# Editing an antibody Fv against a retrotransposon gag domain protein

The target is the retrotransposon gag domain-containing protein from Austropuccinia psidii MF-1.

Target sequence: MSYSEKEALKQLPEASNWPKFSGSGEYDHMELIDYIDGLFIDVPSIPDYWITARLNTAFKGHASIWFTERKKFHGRRNWPWWKIQIFQKYSNGTWIYQKTMSFENAKYSVEKDP

Starting Fv, numbered sequentially along each chain: VH: EVQLVQSGPELKKPGASVKVSCKASGYTFKYYLMNWVRQAPGQGLEWMGWIYSYFGLTTYADDFKGRFVFSLDTSVSTAYLQISSLKAEDTAVYYCERPNKIGNWGQGTLVTVSS VL: DIQVTQSPSSLSASVGDRVTITCITSTDIKNGLNWYQQKPGKVPKLLISGASTLQPGVPSRFSGSGSGTDFTLTISSLQPEDVATYYCLQYSGKAWTFGQGTKVEIK

This is the structural model for those sequences.
């Protein structure tokens, strides 16, 4: 582990402060995905395994059970792989439809604002 | 206001392929959902599936898995439906639809498959 | 896949009549259902989203009700311009499903 990588880690928020989601009730797994992608943008030298080793802290309830089972079955995987797994698991048709409608409504409201 | 403009009607023989385009005007969007809907002559609406711009995620109805392929070109805000190995029963109007408050549908593309 | 049973397949009513169209789903879809109107020779138009939310520009004589498995589109007073085929769409499942449609005509 390089000195540069150790310094980069000191700049990251603690994983306990990452967005969390439970996979039940109202949830937004894209908040977590976008947040972690943002960490790689802000600190490009982050080793991938440091993110994935801490990823379990972001899952609560049913999502934690799913994450644990998925990790046990598939072993060690990188963040791009996990990003796809999370998205595919929690992006059902209703969620995508409602997210699309919410964005279109916000755009319409801004354009119409007196 | 988003408008969806589809490519013109197609007359094809069985076994050929067709690619229908659906261009969205006046918009760029981080998350881009496009439904494809089929309506055979005199029949009801049939959901074919959707494509979502994030990861290029697609879902196809069972009857449309295989010969039907959705794609996007986000650089020109255009969705595509490609149908391979055309059959007579593929004769229909194909709509693209983008969810919003007013319901945004393309004008439809008639694909006619006849020998 | 979630099955949708729409009824009736057609109906004929007089101007001013109350018209009711139903969609029943095979599983609980909460409020994940839209209603569409397709006039002859026209593209479909969204009337109701989320089971009950009336879309902008849609006349107030249209209303949607229901949740779970039983859904109803109501036209409180049928008008000549309401001649159309009406469809429900469930979007709760991974695959989405249109109802078979209801053709509404004036007597």
């Amino acid at each position: 582990m390089s000195y540069s990588e150790k310094e980069a880690l000191k700049q990251l928020p603690e994983a306990s402060n990452w967005p969390k989601f439970s996979g039940s009730g109202e949830y937004d797994h894209m908040e977590l995905i976008d947040y972690i992608d943002g960490l790689f943008i802000d600190v490009p030298s982050i080793p991938d395994y440091w993110i994935t080793a801490r990823l379990n802290t972001a899952f609560k309830g049913h999502a934690s059970i799913w994450f644990t089972e998925r990790k046990k079955f598939h072993g060690r995987r990188n963040w791009p792989w996990w990003k796809i797994q999370i998205f595919q698991k929690y992006s059902n048709g209703t969620w995508i439809y409602q997210k699309t409608m919410s964005f279109e409504n916000a755009k319409y409201s801004v354009e119409k604002d007196p | 206001e988003v408008q969806l403009v589809q490519s013109g009607p197609e007359l094809k023989k069985p076994g050929a392929s067709v690619k229908v385009s659906c261009k969205a005007s006046g918009y760029t969007f981080k998350y881009y959902l496009m439904n494809w809907v089929r309506q055979a002559p005199g029949q009801g609406l049939e959901w074919m599936g959707w494509i979502y711009s994030y990861f290029g995620l697609t879902t196809y109805a069972d009857d449309f898995k295989g010969r039907f392929v959705f794609s996007l070109d986000t650089s020109v805000s255009t969705a595509y439906l490609q149908i391979s190995s055309l059959k007579a029963e593929d004769t229909a109007v194909y709509y693209c639809e983008r969810p919003n408050k007013i319901g945004n549908w393309g004008q439809g593309t008639l694909v006619t498959v006849s020998s | 896949d979630i099955q949708v049973t729409q009824s009736p397949s057609s109906l004929s009513a007089s101007v001013g009549d109350r018209v009711t169209i139903t969609c029943i789903t095979s599983t609980d879809i909460k409020n994940g259902l839209n209603w569409y109107q397709q006039k002859p020779g026209k593209v479909p138009k969204l009337l109701i989203s989320g089971a009950s939310t009336l879309q902008p520009g849609v006349p107030s004589r249209f209303s949607g009700s229901g949740s779970g498995t039983d859904f109803t589109l109501t036209i409180s007073s049928l008008q000549p311009e309401d001649v159309a085929t009406y469809y429900c769409l469930q979007y709760s499942g991974k695959a989405w499903t249109f109802g078979q449609g209801t053709k509404v005509e004036i007597k």

All structures and binding effects here come from computation, not experiment.

## Round 1: heavy-chain Tyr27 to Trp, Phe29 to Asn, Phe55 to Pro; light-chain Ser92 to Asn

The starting Fv is the first template. Heavy-chain Phe29 touches target Phe103, heavy-chain Phe55 meets target Lys83 and Phe87, and heavy-chain Tyr27 has no steady partner. Light-chain Ser92 makes a backbone hydrogen bond to target Thr94.

Incorporating these edits is predicted to leave affinity about the same, so the template stays. No reliable pose emerges to explain why.

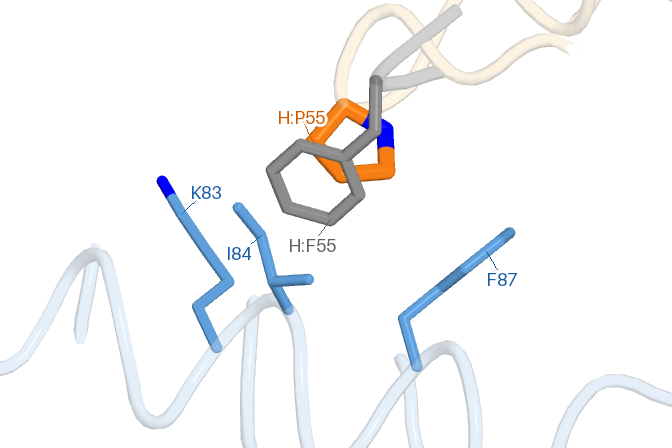
Heavy-chain Phe55 to Pro, old side chain gray and new orange, with target Lys83, Ile84 and Phe87 in blue. Throughout, dashed lines are the polar contacts of just the one model drawn; the text follows the consensus of the predictions, so the two can differ.

## Round 2: heavy-chain Arg98 to Asn, Pro99 to Ile; light-chain Tyr91 to Asn

Heavy-chain Arg98 salt-bridges target Glu104, and heavy-chain Pro99 touches target Tyr97 and Met101. Light-chain Tyr91 lies against target Thr94 and Tyr97.

Think of this set as a predicted downgrade to binding. The new contacts are uncertain, but losing a charge pair and an aromatic surface could explain it.

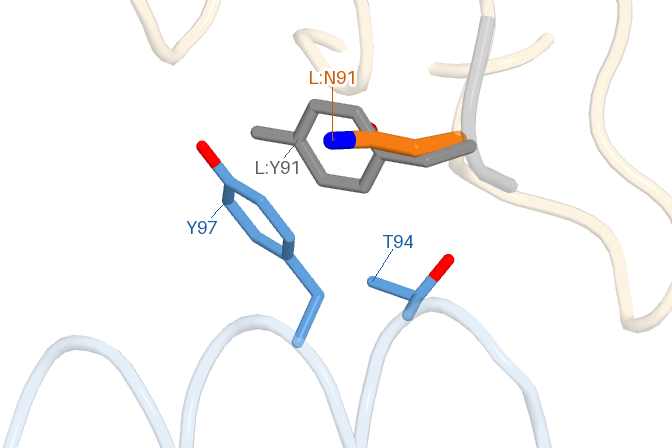
Light-chain Tyr91 to Asn, overlaid on the template's pose beside target Thr94 and Tyr97.

## Round 3: heavy-chain Phe29 to Tyr, Tyr31 to Trp, Leu33 to Ile, Tyr54 to Phe

In order, the old residues touch target Phe103, Met30, Ile96, and both Met30 and Phe87.

On this prediction, the edits would make binding little different. The pose is unresolved, though each swap preserves aromatic or aliphatic character.

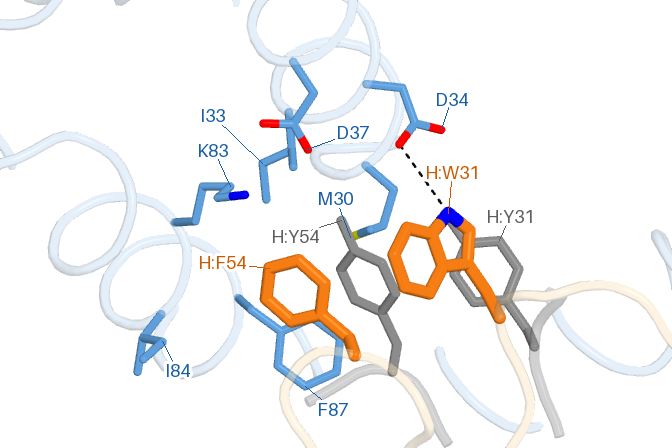
Heavy-chain Tyr54 to Phe and Tyr31 to Trp near target Met30, Asp34 and Phe87.

## Round 4: heavy-chain Phe29 to Tyr, Tyr54 to Lys, Leu57 to Phe

Heavy-chain Phe29 meets target Phe103. Heavy-chain Tyr54 and Leu57 share target Phe87, with the tyrosine also reaching target Met30.

Incorporating these edits is expected to leave affinity roughly unchanged, and none is kept. Heavy-chain Tyr29 retains its partner, heavy-chain Lys54 trades target Phe87 for a salt bridge to Asp34, and heavy-chain Phe57 adds target Ile84. Gains and losses may cancel.

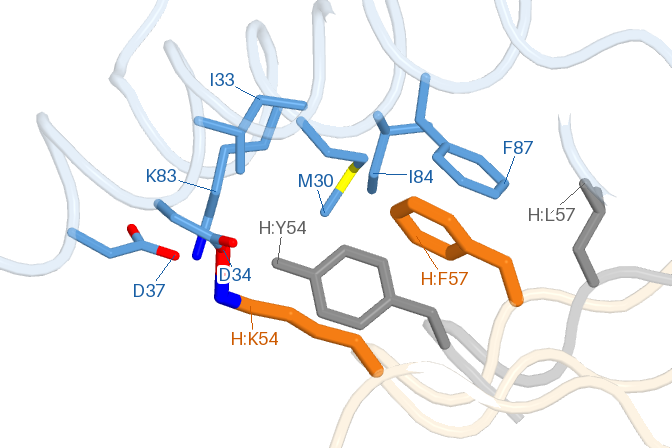
Heavy-chain Tyr54 to Lys and Leu57 to Phe near target Asp34, Ile84 and Phe87.

## Round 5: heavy-chain Leu33 to Pro, Tyr54 to Phe, Phe55 to Trp

Heavy-chain Leu33 rests on target Ile96, while the two rings cover target Met30, Lys83 and Phe87.

Think of these edits as a downgrade to modelled binding. Without a dependable pose the cause is a guess: proline may distort the backbone, or tryptophan may be too bulky.

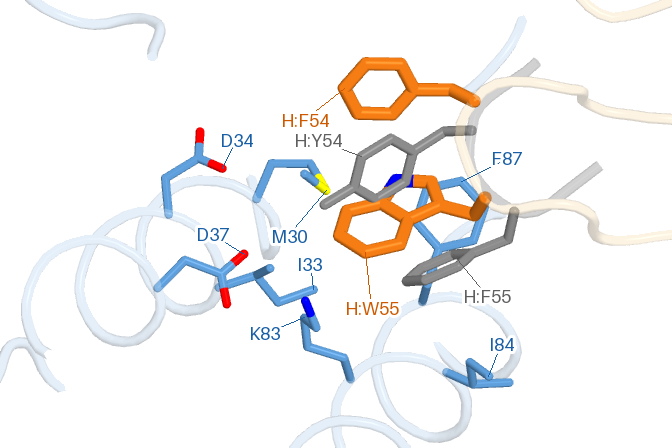
Heavy-chain Phe55 to Trp and Tyr54 to Phe near target Met30, Lys83 and Phe87.

## Round 6: light-chain Ser92 to Tyr, Lys94 to Phe, Ala95 to Leu, Trp96 to Phe

Light-chain Ser92 hydrogen-bonds to target Thr94, and light-chain Trp96 sits against target Gly93 and Tyr97. The other two lack steady contacts.

On this prediction, the edits would make binding stronger, and they enter the template. Light-chain Phe94 reaches target Ser91, light-chain Phe96 keeps the tryptophan's partners, and light-chain Tyr92 only grazes target Thr94. The pose shifts, with target Tyr97 now hydrogen-bonding to heavy-chain Asn35 instead of light-chain Asn34. The benefit may come from this reseating as a whole.

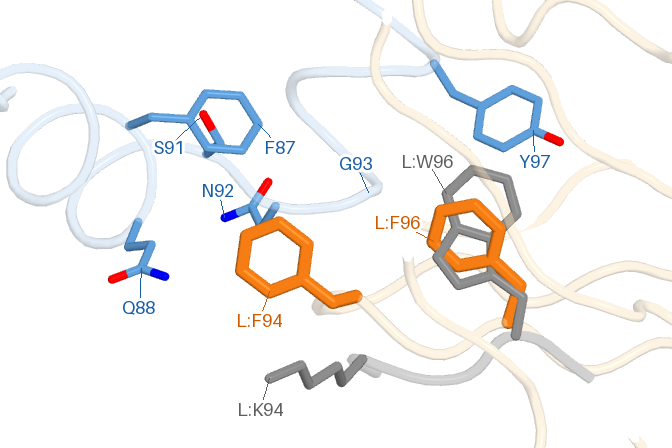
Light-chain Trp96 to Phe and Lys94 to Phe near target Ser91, Gly93 and Tyr97, with the old binder overlaid on the new pose.

## Round 7: heavy-chain Tyr52 to Phe, Tyr54 to Ile; light-chain Tyr92 to Lys

Heavy-chain Tyr52 touches target Met30 and Phe87. Heavy-chain Tyr54 now lies along target Met30, Ile33 and Asp34 and hydrogen-bonds to Asp37. Light-chain Tyr92 skims target Thr94.

Incorporating these edits is predicted to reduce affinity sharply. No clear pose results, but isoleucine cannot supply the tyrosine's hydrogen bond, a plausible cost.

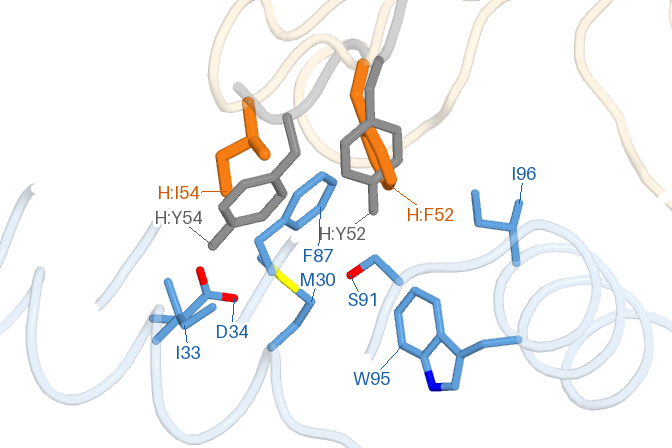
Heavy-chain Tyr54 to Ile and Tyr52 to Phe near target Met30, Asp34 and Phe87.

## Round 8: heavy-chain Phe55 to Asp, Leu57 to Tyr; light-chain Gly93 to Asp

Heavy-chain Phe55 nestles among target Met30, Ile33, Lys83, Ile84 and Phe87, the last shared with heavy-chain Leu57. Light-chain Gly93 bonds backbone to backbone with target Gly93.

Think of this set as a major predicted downgrade. The geometry is uncertain, but burying a carboxylate in that largely hydrophobic patch is probably expensive.

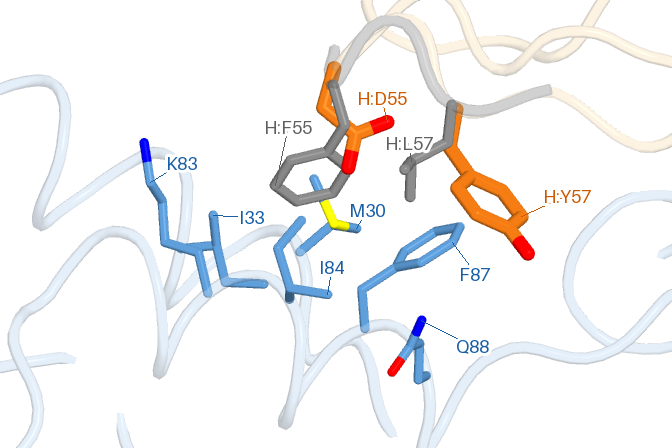
Heavy-chain Phe55 to Asp and Leu57 to Tyr, overlaid on the template's pose near target Ile33, Ile84 and Phe87.

## Round 9: heavy-chain Glu97 to Trp, Arg98 to Tyr, Asn100 to Asp

The glutamate hydrogen-bonds to target Tyr97, the arginine pairs with target Glu104, and the asparagine brushes target Ile96 and Tyr97.

On this prediction, the edits would make binding weaker. Their placement is unclear, but bulky rings may substitute poorly for those polar links.

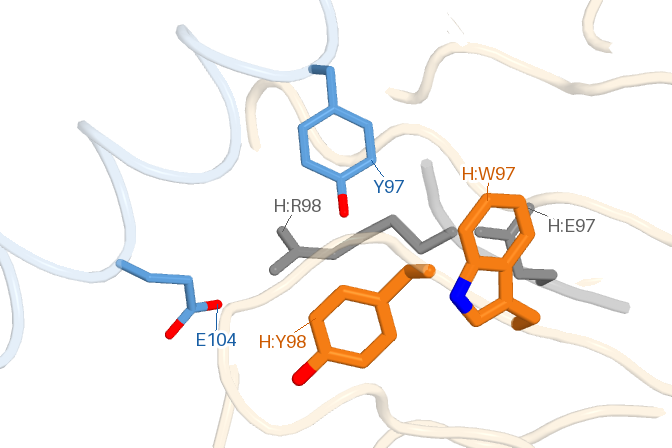
Heavy-chain Arg98 to Tyr and Glu97 to Trp near target Tyr97 and Glu104.

## Round 10: heavy-chain Tyr31 to Trp, Pro99 to Ala, Asn100 to Asp

Heavy-chain Tyr31 hydrogen-bonds to target Asp34. The proline rests on target Ile96 and Tyr97, which the asparagine only brushes.

Incorporating these edits is expected to boost affinity, and all join the template. Heavy-chain Trp31 spans target Met30, Asp34 and Phe103, with a backbone hydrogen bond to Lys99. Heavy-chain Ala99 keeps target Tyr97, while heavy-chain Asp100 stays peripheral. The broader ring may help, but it brings no gain in round 3, so the pose or accompanying edits probably matter.

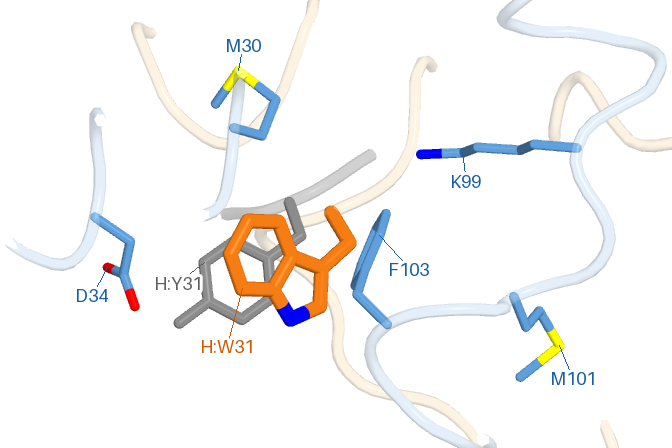
Heavy-chain Tyr31 to Trp near target Met30, Asp34, Lys99 and Phe103.

## Round 11: heavy-chain Trp31 to Asp, Tyr54 to Ile; light-chain Asn31 to Lys, Tyr92 to Ser

Both heavy-chain rings cover target Met30 and Asp34. Light-chain Asn31 hydrogen-bonds to target Gln98, and light-chain Tyr92 grazes target Thr94.

Think of this combination as a severe downgrade to computed binding. The pose shifts, heavy-chain Ile54 and light-chain Lys31 hold no steady contacts, and heavy-chain Lys30 loses its salt bridge to target Asp34. Heavy-chain Asp31 gives up target Met30 and Asp34, perhaps through smaller size and charge repulsion.

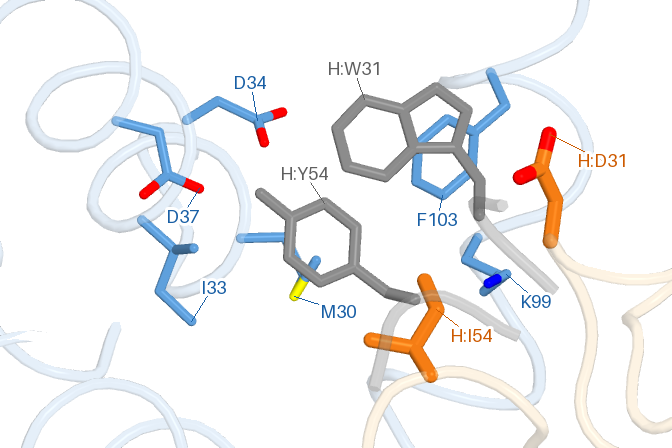
Heavy-chain Trp31 to Asp and Tyr54 to Ile near target Met30, Asp34 and Asp37.

## Round 12: heavy-chain Ile102 to Thr; light-chain Gly50 to Thr, Gly93 to Thr

Heavy-chain Ile102 has no steady partner. Light-chain Gly50 scarcely reaches target Gln98, and light-chain Gly93 shares a backbone hydrogen bond with target Gly93.

On this prediction, the edits would make binding stronger, so they carry forward. Light-chain Thr50 now presses against target Gln98, light-chain Thr93 preserves the backbone bond, and heavy-chain Thr102 stays out of contact. Heavy-chain Tyr52 also picks up target Ile96. Added packing is a likely contributor, though no edit is isolated.

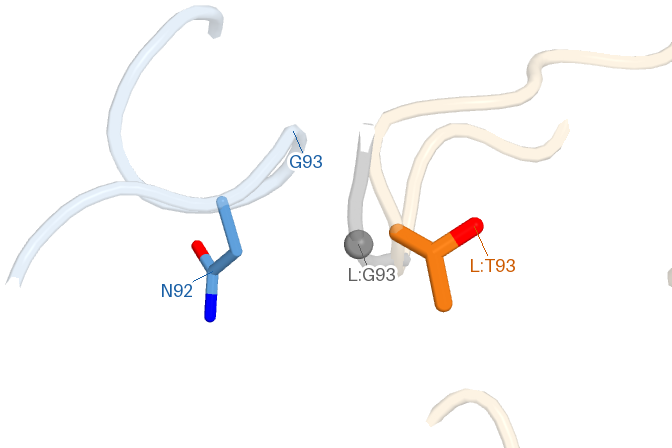
Light-chain Gly93 to Thr beside target Asn92 and Gly93.

## Round 13: heavy-chain Tyr32 to Arg, Tyr54 to Glu, Asp100 to Asn; light-chain Gly32 to Thr

Heavy-chain Tyr32 hydrogen-bonds to target Glu104, and heavy-chain Tyr54 to target Asp34 and Asp37. The other two make only glancing contacts.

Incorporating these edits is predicted to cut affinity steeply. The pose is unsettled, but glutamate beside two target aspartates would probably be repelled.

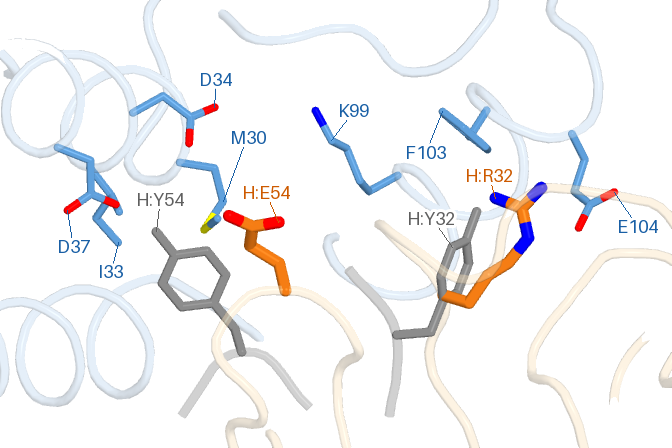
Heavy-chain Tyr54 to Glu and Tyr32 to Arg near target Asp34, Asp37 and Glu104.

## Round 14: heavy-chain Asn35 to Leu, Tyr52 to Asn, Phe55 to Tyr; light-chain Phe96 to Tyr

Heavy-chain Asn35 hydrogen-bonds to target Tyr97, which light-chain Phe96 also touches. Both heavy-chain rings cover target Met30 and Phe87.

Think of these edits as a large predicted downgrade. With no trustworthy pose, the suspects include a lost hydrogen bond, a missing ring and buried hydroxyls.

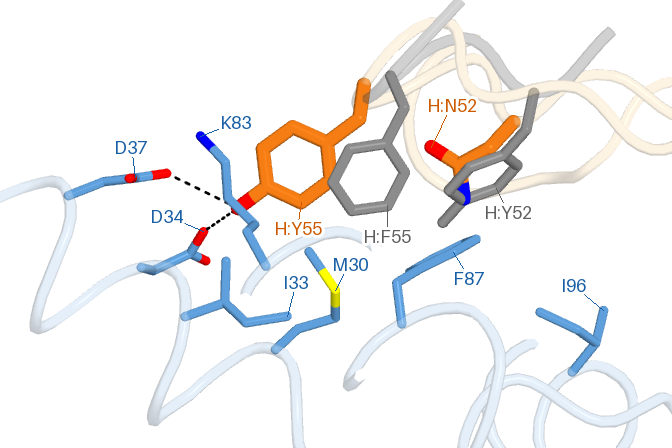
Heavy-chain Phe55 to Tyr and Tyr52 to Asn near target Met30, Phe87 and Ile96.

## Round 15: heavy-chain Leu57 to His, Glu97 to Asp, Asp100 to Glu; light-chain Tyr92 to Asn

Heavy-chain Leu57 touches target Phe87, and heavy-chain Glu97 hydrogen-bonds to target Tyr97. The others only skim the target.

On this prediction, the edits would make binding much weaker. The contacts are unknown, but the shorter aspartate may miss target Tyr97, and histidine may be too polar for its site.

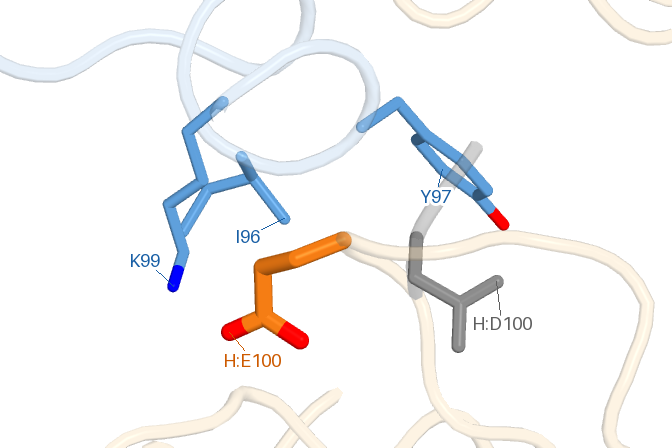
Heavy-chain Asp100 to Glu, overlaid on the template's pose near target Ile96, Tyr97 and Lys99.

## What this target wants from a binder

The best design combines rounds 6, 10 and 12. It is predicted to bind far better than the start, with moderate confidence in its interface.

Final sequence: VH: EVQLVQSGPELKKPGASVKVSCKASGYTFKWYLMNWVRQAPGQGLEWMGWIYSYFGLTTYADDFKGRFVFSLDTSVSTAYLQISSLKAEDTAVYYCERADKTGNWGQGTLVTVSS VL: DIQVTQSPSSLSASVGDRVTITCITSTDIKNGLNWYQQKPGKVPKLLISTASTLQPGVPSRFSGSGSGTDFTLTISSLQPEDVATYYCLQYYTFLFTFGQGTKVEIK

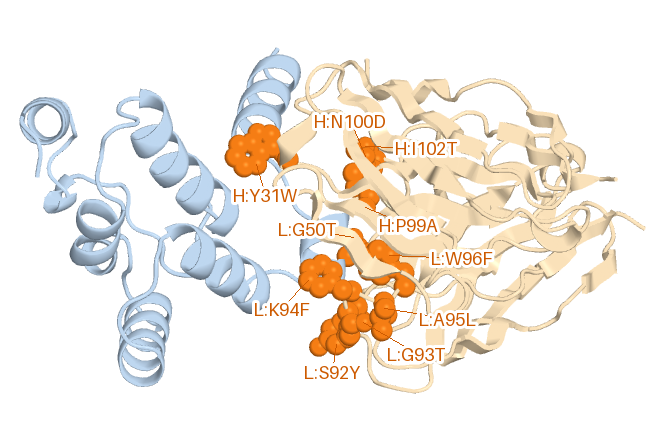
The final complex, target pale blue and binder pale orange, with side chains changed from the start as orange spheres.

The predictions favor aromatic heavy-chain Trp31, Tyr52 and Phe55, plus Leu57, over the hydrophobic surface around target Met30 and Phe87. Target Asp34, Asp37 and Glu104 suit hydrogen-bond donors, here heavy-chain Lys30, Tyr54 and Tyr32.

Around target Tyr97, they favor polar heavy-chain Asn35 and Glu97 alongside aromatic light-chain Tyr91 and Phe96. Small polar light-chain Asn31 and Thr50 meet target Gln98, while light-chain Phe94 covers target Phe87, Ser91 and Asn92.

They disfavor sets that put acids at heavy-chain 31, 54 or 55, or disturb the hydrogen bonds to target Tyr97. Every round changes several residues, so each single-position preference remains an inference.